The target is a RanBP2-type domain-containing protein from the Fusarium sambucinum species complex.

Target sequence: MAPITGIIDIHKNWRCDCGTINSIAEKYCTNCKEPRKKGSHALTHNNLKIGTLGTVFTDGREHWLYDKYSVDAYNLVVAEGC

Starting antibody Fv, with the heavy chain (HC) and light chain (LC) each numbered sequentially: VH: QVQLVQSGAEVKKPGSSVKVSCKASGYTFTYYLIHWVRQAPGQGLEWMGWILPQNGITQYNEKFKGRVTITADKSTSTAYMELSSLRSEDTAVYYCARQDNGLDYWGQGTTVTVSS VL: DIQMTQSPSSLSASVGDRVTITCKASQNIDLYLAWYQQKPGKAPKSLISSAFILQSGVPSRFSGSGSGTDFTLTISSLQPEDFATYFCQQIDNLPSTFGQGTKVEIK

Predicted starting complex, target first:
């Protein structure tokens, strides 16, 4: 019963409650130093909102809830821009 | 604070076109999809399509393919839906709505009446 | 196209009753379902997204559950302002589709 954290490839950034946008590699906000938590925005590299952090488990695993149409819209952009 | 304000009611003749506007405020317009949904009198909701204002990419309900055009103007934060070759069956209230997981904010609706 | 079937089409209930509305998808839509409330002459109002997430400003008496094909909207204690038609929407596949609606009337 390992949860699938499911960080999808186009999920490059996240937005902290303080408003600062951070790379997905940063588990703590570079401005306010708080960890990402339920409600944090999932963003593409050009900051299209594609989802929200739903759950952070006590062992540090994360469950992100992605907005399927926003993900599809971004993937269409990538397919056509190349 | 998020608000979508649509243009006023329209009365149209069959065969003509209508263009409905949807002005967004209170958020970053280019970061969210805008959908268009219509509701005929006494009926349910029917999805027409969406646009990503950032770059103009659209998806349409096949039912309306060839008759509907959805556009966006980033400089005015306004989305548009144009429906051509109008028929009496197109009489409905037309809504714009913002995508954030579901359709979290809706415009007030624009009544389009098609009659001869 | 994914067909969304709501049950019941209408119901009458008293203030304080627990009301349950179901929505069934013709295929697996995971958790990509939203619930809306619509009053006569008004735009729909978002209640629930992702099957279970309560939207900001929506009273806690509203809740959503389910995944896959079977979904439920529950009003734990019906209030006079809850007279409305309720719609589900799948946002999993194109075209997006809505249930036919459930009209809630006070007895």
């Amino acid at each position: 019963m390992a949860p699938i954290t499911g960080i999808i490839d186009i999920h490059k950034n996240w937005r902290c409650d303080c408003g600062t946008i951070n790379s997905i590699a940063e588990k703590y906000c570079t401005n306010c130093k708080e960890p990402r938590k339920k409600g944090s925005h999932a963003l593409t590299h050009n900051n299209l909102k594609i989802g929200t952090l739903g759950t952070v488990f006590t062992d540090g695993r994360e469950h992100w809830l992605y907005d399927k149409y926003s993900v599809d819209a971004y993937n269409l952009v990538v397919a056509e821009g190349c | 604070q998020v608000q979508l304000v649509q243009s006023g009611a329209e009365v149209k003749k069959p065969g003509s076109s209508v263009k409905v506007s949807c002005k967004a405020s209170g958020y970053t317009f280019t970061y969210y999809l805008i959908h268009w949904v219509r509701q005929a009198p006494g009926q349910g909701l029917e999805w027409m399509g969406w646009i990503l204002p950032q770059n103009g990419i659209t998806q349409y309900n096949e039912k309306f393919k060839g008759r509907v055009t959805i556009t966006a103007d980033k400089s005015t934060s306004t989305a548009y839906m144009e429906l051509s070759s109008l028929r009496s069956e197109d009489t409905a209230v037309y809504y714009c709505a913002r995508q954030d997981n579901g359709l979290d904010y809706w415009g007030q609706g624009t009544t389009v009446t098609v009659s001869s | 196209d994914i067909q969304m079937t709501q049950s019941p089409s209408s119901l009458s209930a008293s203030v304080g009753d627990r009301v349950t509305i179901t929505c069934k998808a013709s295929q697996n839509i995971d958790l990509y379902l939203a619930w809306y409330q619509q009053k006569p002459g008004k735009a729909p109002k978002s209640l629930i997204s992702s099957a279970f997430i309560l939207q900001s400003g929506v009273p806690s008496r509203f809740s959503g559950s389910g995944s896959g094909t079977d979904f439920t909207l529950t009003i734990s204690s019906l209030q006079p302002e809850d007279f409305a038609t309720y719609f589900c929407q799948q946002i999993d596949n194109l075209p997006s589709t809505f249930g036919q609606g459930t009209k809630v009337e006070i007895k």

All structures and outcomes described here come from a structural model, so they are plausible predictions that no measurement has confirmed.

## Mutant 1: HC 33 and 55

This mutant combines L to Y at HC position 33 with N to V at HC position 55. L33, in CDR-H1, rests against target Y69 and A73, while N55, in CDR-H2, touches target V77. The pair scores far below the starting design, and the model cannot place it reliably. Tyrosine may be too large for the leucine's space, but neither swap is tested alone.

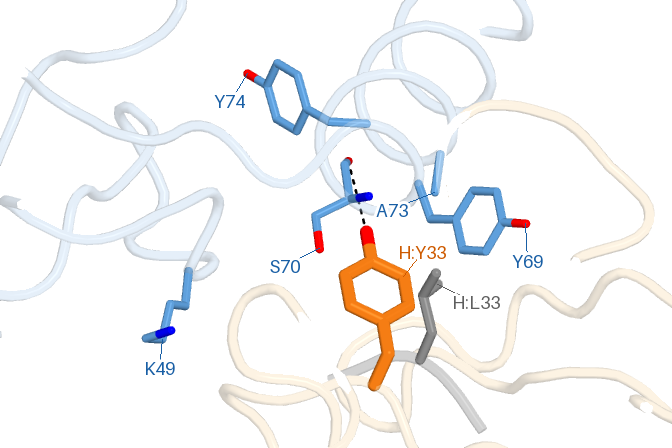
L to Y at HC position 33, with the old side chain gray, the new one orange and target K49, Y69, S70, A73 and Y74 blue. These views use one predicted model apiece and draw its polar contacts as dashes; the description keeps to bonds found in a majority of the models.

## Mutant 2: LC 32

Y to F at LC position 32 removes the hydroxyl from a CDR-L1 ring lying against target K68. Predicted affinity hardly changes, and the swap is not kept. Phenylalanine makes the same contact, which suggests that the ring is enough to support the lysine.

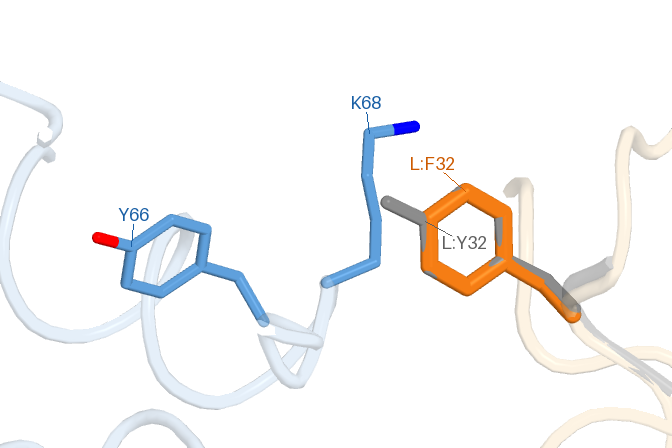
Y to F at LC position 32, beside target Y66 and K68.

## Mutant 3: HC 55

N to I at HC position 55 replaces the polar side chain touching target V77 with a hydrophobic one. It is predicted to be tolerated, without benefit, so asparagine stays. Isoleucine still reaches only V77, and hydrophobicity alone seems to add little here.

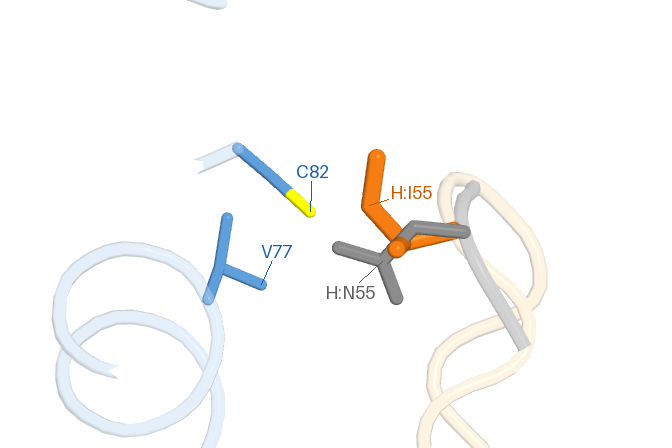
N to I at HC position 55, near target V77 and C82.

## Mutant 4: HC 31

In CDR-H1, Y to I at HC position 31 removes a ring that contacts target N47. The mutant scores about level with the starting design and is set aside. Isoleucine meets target K49 instead, while HC D100 stops resting against that lysine, so the gain and losses may cancel.

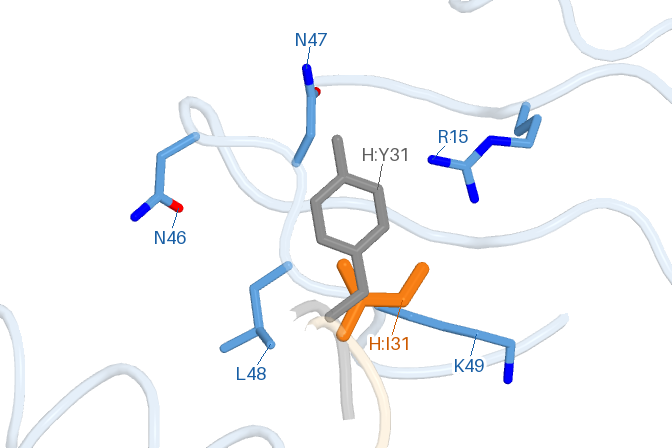
Y to I at HC position 31, with target R15, N46, N47, L48 and K49.

## Mutant 5: HC 101

N to T at HC position 101 alters a CDR-H3 residue whose backbone hydrogen-bonds to target D67. The modelled interaction is essentially unchanged, and asparagine is retained. Threonine loses the bond and only grazes target T52 and D67, suggesting that this bond is dispensable.

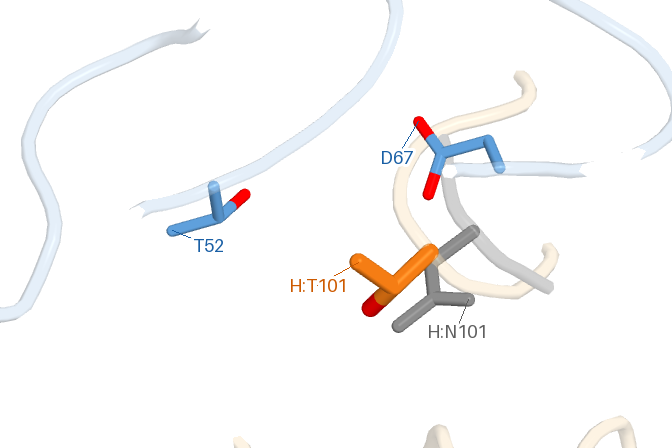
N to T at HC position 101, near target T52 and D67.

## Mutant 6: HC 32

Y to L at HC position 32 replaces the CDR-H1 ring that lies along target K49. Predicted affinity holds steady, and the swap is not adopted. Leucine keeps the contact, while HC Y31 gains a hydrogen bond to target H41 and contacts with target L43 and K49. An aromatic ring appears unnecessary at position 32.

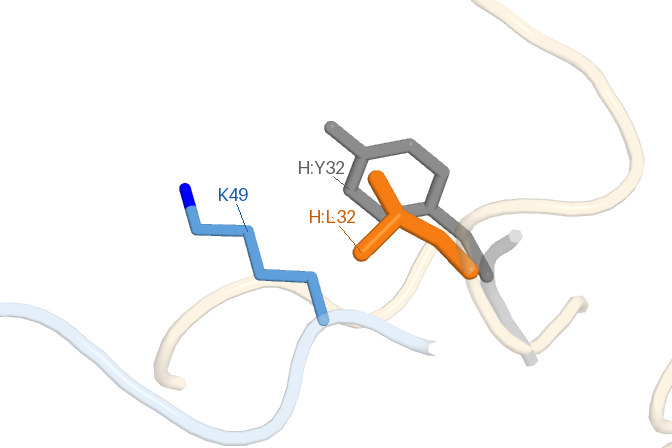
Y to L at HC position 32, beside target K49.

## Mutant 7: HC 33 and 35

Two CDR-H1 swaps come together: L to T at HC position 33 and H to I at HC position 35. Both original residues touch target Y69, and L33 also meets target A73. The combination is predicted to be severely damaging and yields no dependable binding arrangement. The beta-branched replacements may fit poorly around Y69, though their effects cannot be separated.

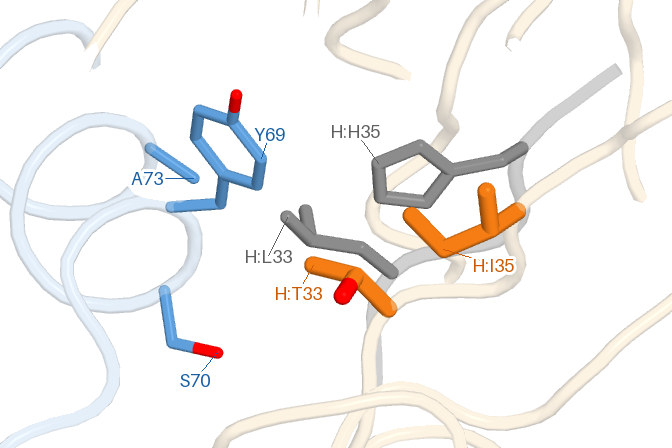
L to T at HC position 33 and H to I at HC position 35, with target Y69, S70 and A73.

## Mutant 8: HC 101

N to P at HC position 101 again changes the residue whose backbone bonds to target D67. This mutant is predicted to bind more weakly than the starting design. Proline, which has no backbone NH, makes only faint contact with D67. Since threonine loses the same bond without penalty, proline's restriction of the loop's shape is the likelier cause.

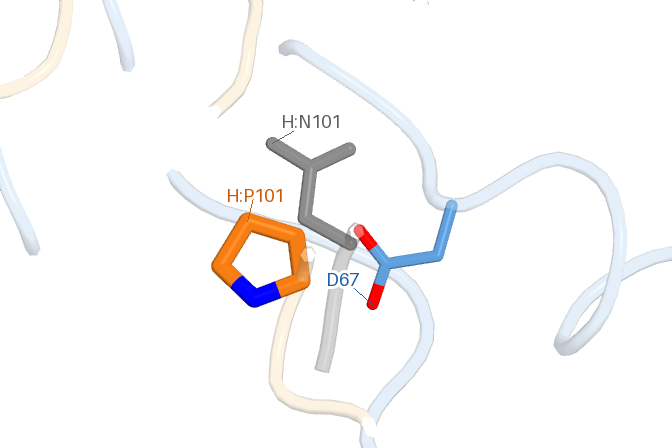
N to P at HC position 101, beside target D67.

## Mutant 9: HC 52

L to K at HC position 52 puts a charge in CDR-H2, where leucine sits against target L48 and A73. Predicted affinity decreases sharply. The model finds no convincing placement, plausibly because lysine would have to shed water to sit between these nonpolar side chains.

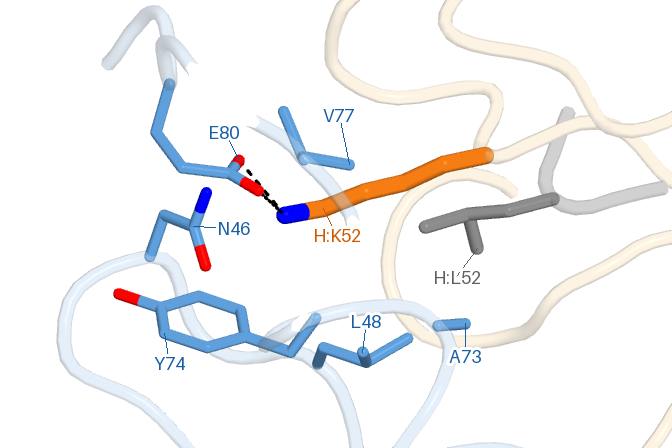
L to K at HC position 52, among target N46, L48, A73, Y74, V77 and E80.

## Mutant 10: HC 99

Q to L at HC position 99 replaces a CDR-H3 glutamine that hydrogen-bonds to target D67 and lies against both D67 and Y69. The modelled interaction gets stronger, and this mutant replaces the start as the best design so far. Leucine touches only D67, with no hydrogen bond, while HC N101 gains a bond to target K49. Leucine may be cheaper to bury than an amide, or it may let the loop settle more favorably.

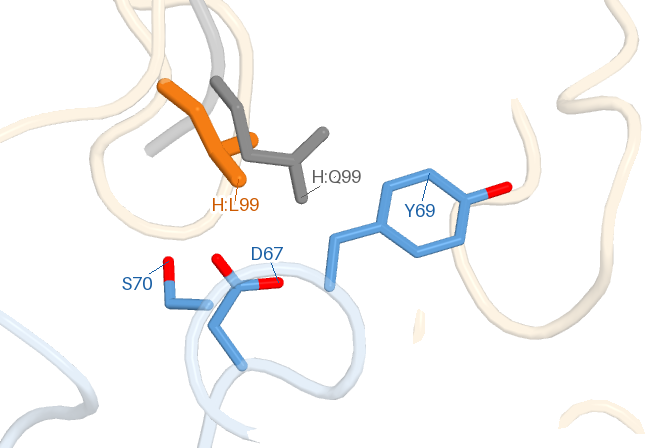
Q to L at HC position 99, with target D67, Y69 and S70.

## Mutant 11: LC 52 and 96

F to W at LC position 52 is paired with S to R at LC position 96. F52, in CDR-L2, touches target L65, while S96, in CDR-L3, sits against target Y69 and forms a backbone hydrogen bond to it. The mutant scores far below the best design so far, and its position on the target is uncertain. A long, charged arginine could crowd Y69, but the tryptophan may also contribute.

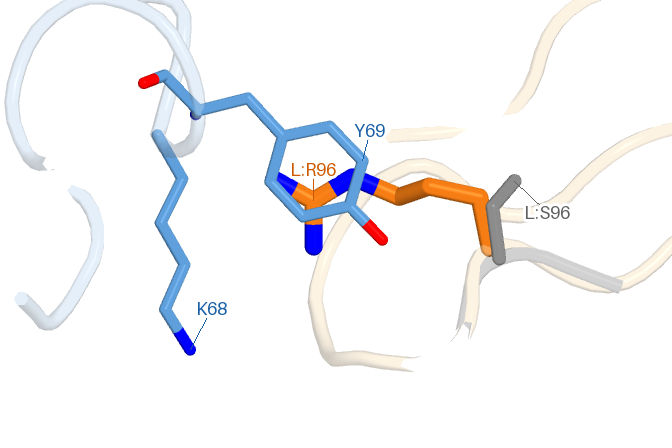
S to R at LC position 96, overlaid on the earlier design's pose beside target K68 and Y69.

## Mutant 12: HC 32

Y to G at HC position 32 removes the side chain that meets target K49. The modelled interaction gets weaker, so tyrosine stays. Glycine merely brushes target L48, and HC Y31 trades target N47 for H41 and L43. Because leucine is tolerated here, the cost probably comes from losing side-chain contact with K49 or from a more flexible loop.

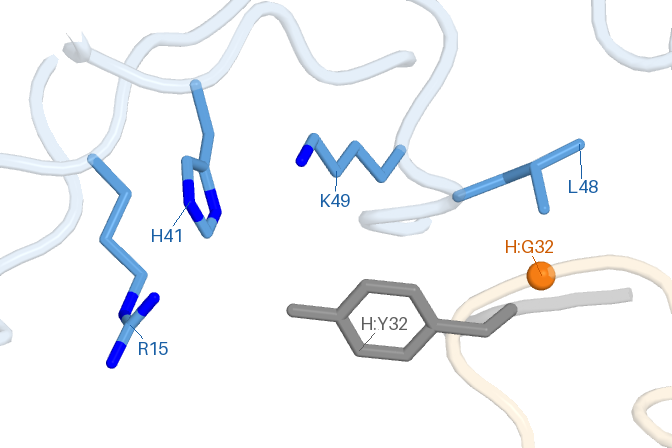
Y to G at HC position 32, with target R15, H41, L48 and K49.

## Mutant 13: LC 92 and 93

In CDR-L3, D to N at LC position 92 accompanies N to F at LC position 93. The original residues form backbone hydrogen bonds to target K68 and Y69, respectively. The pair is predicted to be tolerated but brings no gain and is not kept. N92 loses its bond and only skims K68 and Y69. F93 preserves the bond to Y69, as a backbone contact often survives a change of side chain.

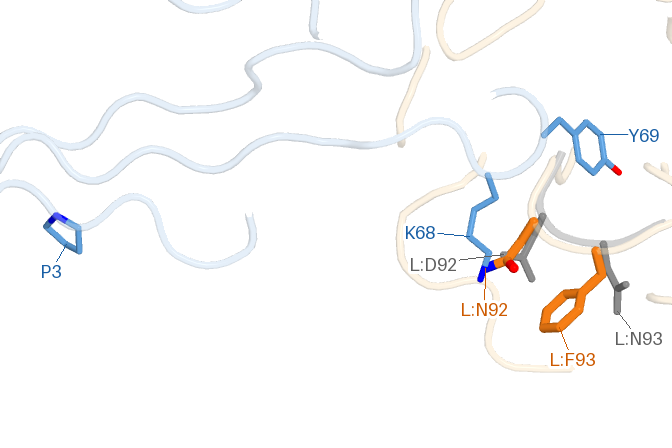
D to N at LC position 92 and N to F at LC position 93, near target P3, K68 and Y69.

## Mutant 14: LC 52

F to E at LC position 52 exchanges the ring touching target L65 for an acidic side chain. The mutant scores about the same as the best design so far, which keeps its phenylalanine. Glutamate finds no lasting partner on the target, so the ring's contact with L65 probably contributes little.

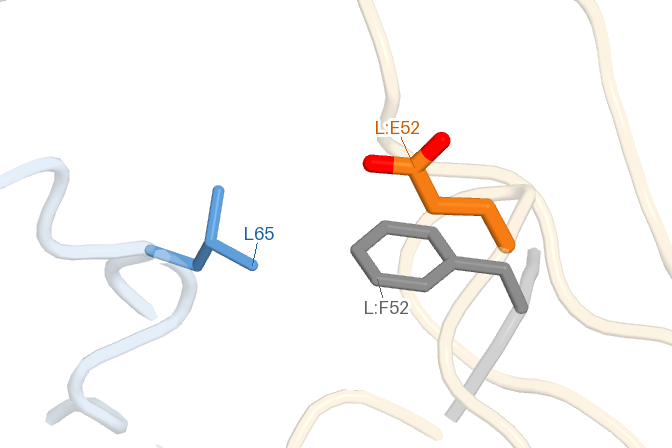
F to E at LC position 52, near target L65.

## Mutant 15: LC 91

I to L at LC position 91 moves the branch point of a CDR-L3 side chain that contacts target Y69. Predicted affinity increases, and the swap is carried forward alongside HC L99. Leucine touches the same tyrosine, so the contacts do not explain the gain. Its shape may simply fit the ring or the loop with less strain.

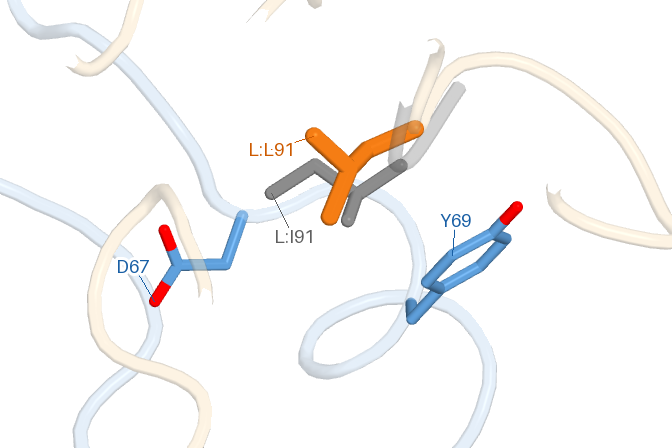
I to L at LC position 91, beside target D67 and Y69.

## Mutant 16: LC 94

L to M at LC position 94 gives another neighbor of target Y69 a more flexible side chain. There is no clear change in predicted affinity, and leucine remains. Methionine makes only light contact with Y69, while HC W47 now meets that residue, perhaps making up the difference.

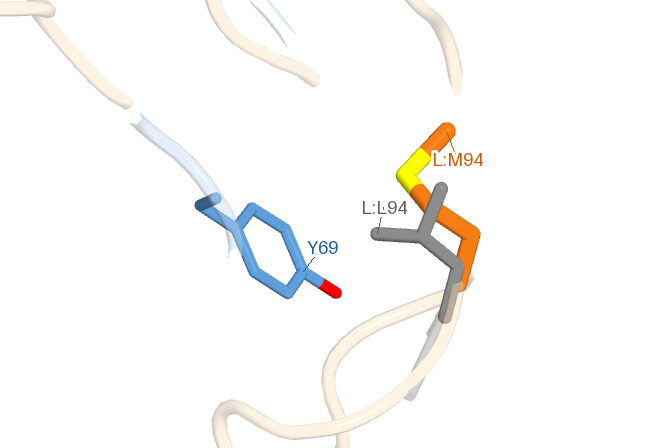
L to M at LC position 94, beside target Y69.

## Mutant 17: HC 32 and 55

This mutant joins Y to D at HC position 32 with N to F at HC position 55. In the best design so far, Y32 lies against target K49 and N55 only just reaches target V77. The pair is predicted to bind much more tightly, and both swaps are kept.

D32 holds the contact with K49 and adds a salt bridge to it, while F55 spans target L48, V77 and C82. HC Y31 gives up target N47 and a backbone bond to K49 for a hydrogen bond to target R15 and contact with H41. HC G102 gains a backbone bond to target D67, and HC Q54 loses its bond to the backbone of target N46. Charge pairing and wider hydrophobic coverage are both plausible causes, but neither swap is tested alone.

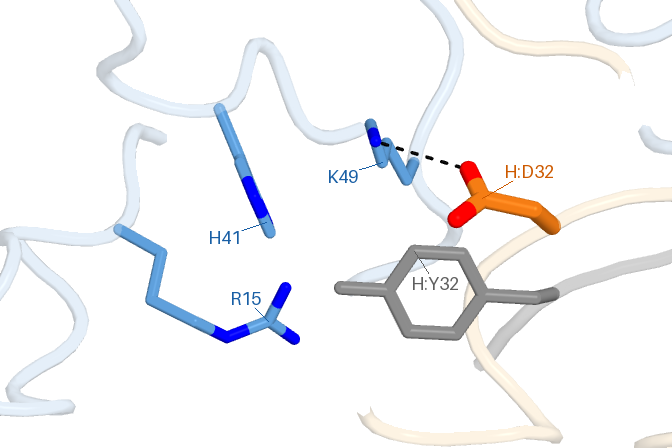
Y to D at HC position 32, with target R15, H41 and K49.

## The final design

Mutant 17 is the best overall, scoring far above the starting design with a confidently modelled interface. Its HC carries Y to D at position 32, N to F at position 55 and Q to L at position 99, and its LC carries I to L at position 91.

Final sequence: VH: QVQLVQSGAEVKKPGSSVKVSCKASGYTFTYDLIHWVRQAPGQGLEWMGWILPQFGITQYNEKFKGRVTITADKSTSTAYMELSSLRSEDTAVYYCARLDNGLDYWGQGTTVTVSS VL: DIQMTQSPSSLSASVGDRVTITCKASQNIDLYLAWYQQKPGKAPKSLISSAFILQSGVPSRFSGSGSGTDFTLTISSLQPEDFATYFCQQLDNLPSTFGQGTKVEIK

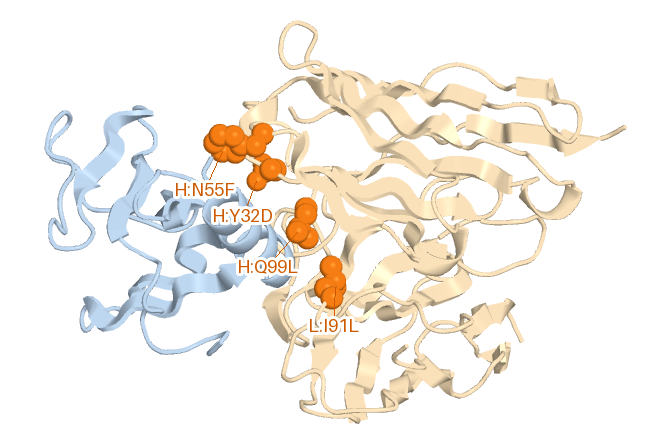
The whole final complex, with the target pale blue, the binder pale orange and the side chains that differ from the start as orange spheres.

## What the predictions favor

The modelled interface centers on target Y69, surrounded by HC L33, H35 and W50 and by LC L91, L94 and S96. The predictions favor uncharged, closely fitting side chains here, with leucine preferred to isoleucine at LC 91. Every mutant that changes HC 33, HC 35 or LC 96 scores far lower. Each is a double swap, so preserving those residues is a precaution rather than an established requirement.

The nonpolar patch of target L48, A73, L76, V77 and C82 appears to suit hydrophobic partners. The predictions favor leucine at HC 52 and strongly disfavor lysine. They also favor phenylalanine at HC 55, which reaches more of the patch than isoleucine, in combination with aspartate at HC 32. That aspartate joins HC D100 in pairing with target K49. Beside target D67, leucine is preferred to glutamine at HC 99 despite the lost hydrogen bond.

HC 31 and LC 32, 52, 92, 93 and 94 accept the swaps tried without predicted gain, and may leave room to adjust other properties. The predictions argue against glycine at HC 32 and proline at HC 101, and favor a binder that encloses target Y69, covers the nonpolar patch and offers negative charge to target K49.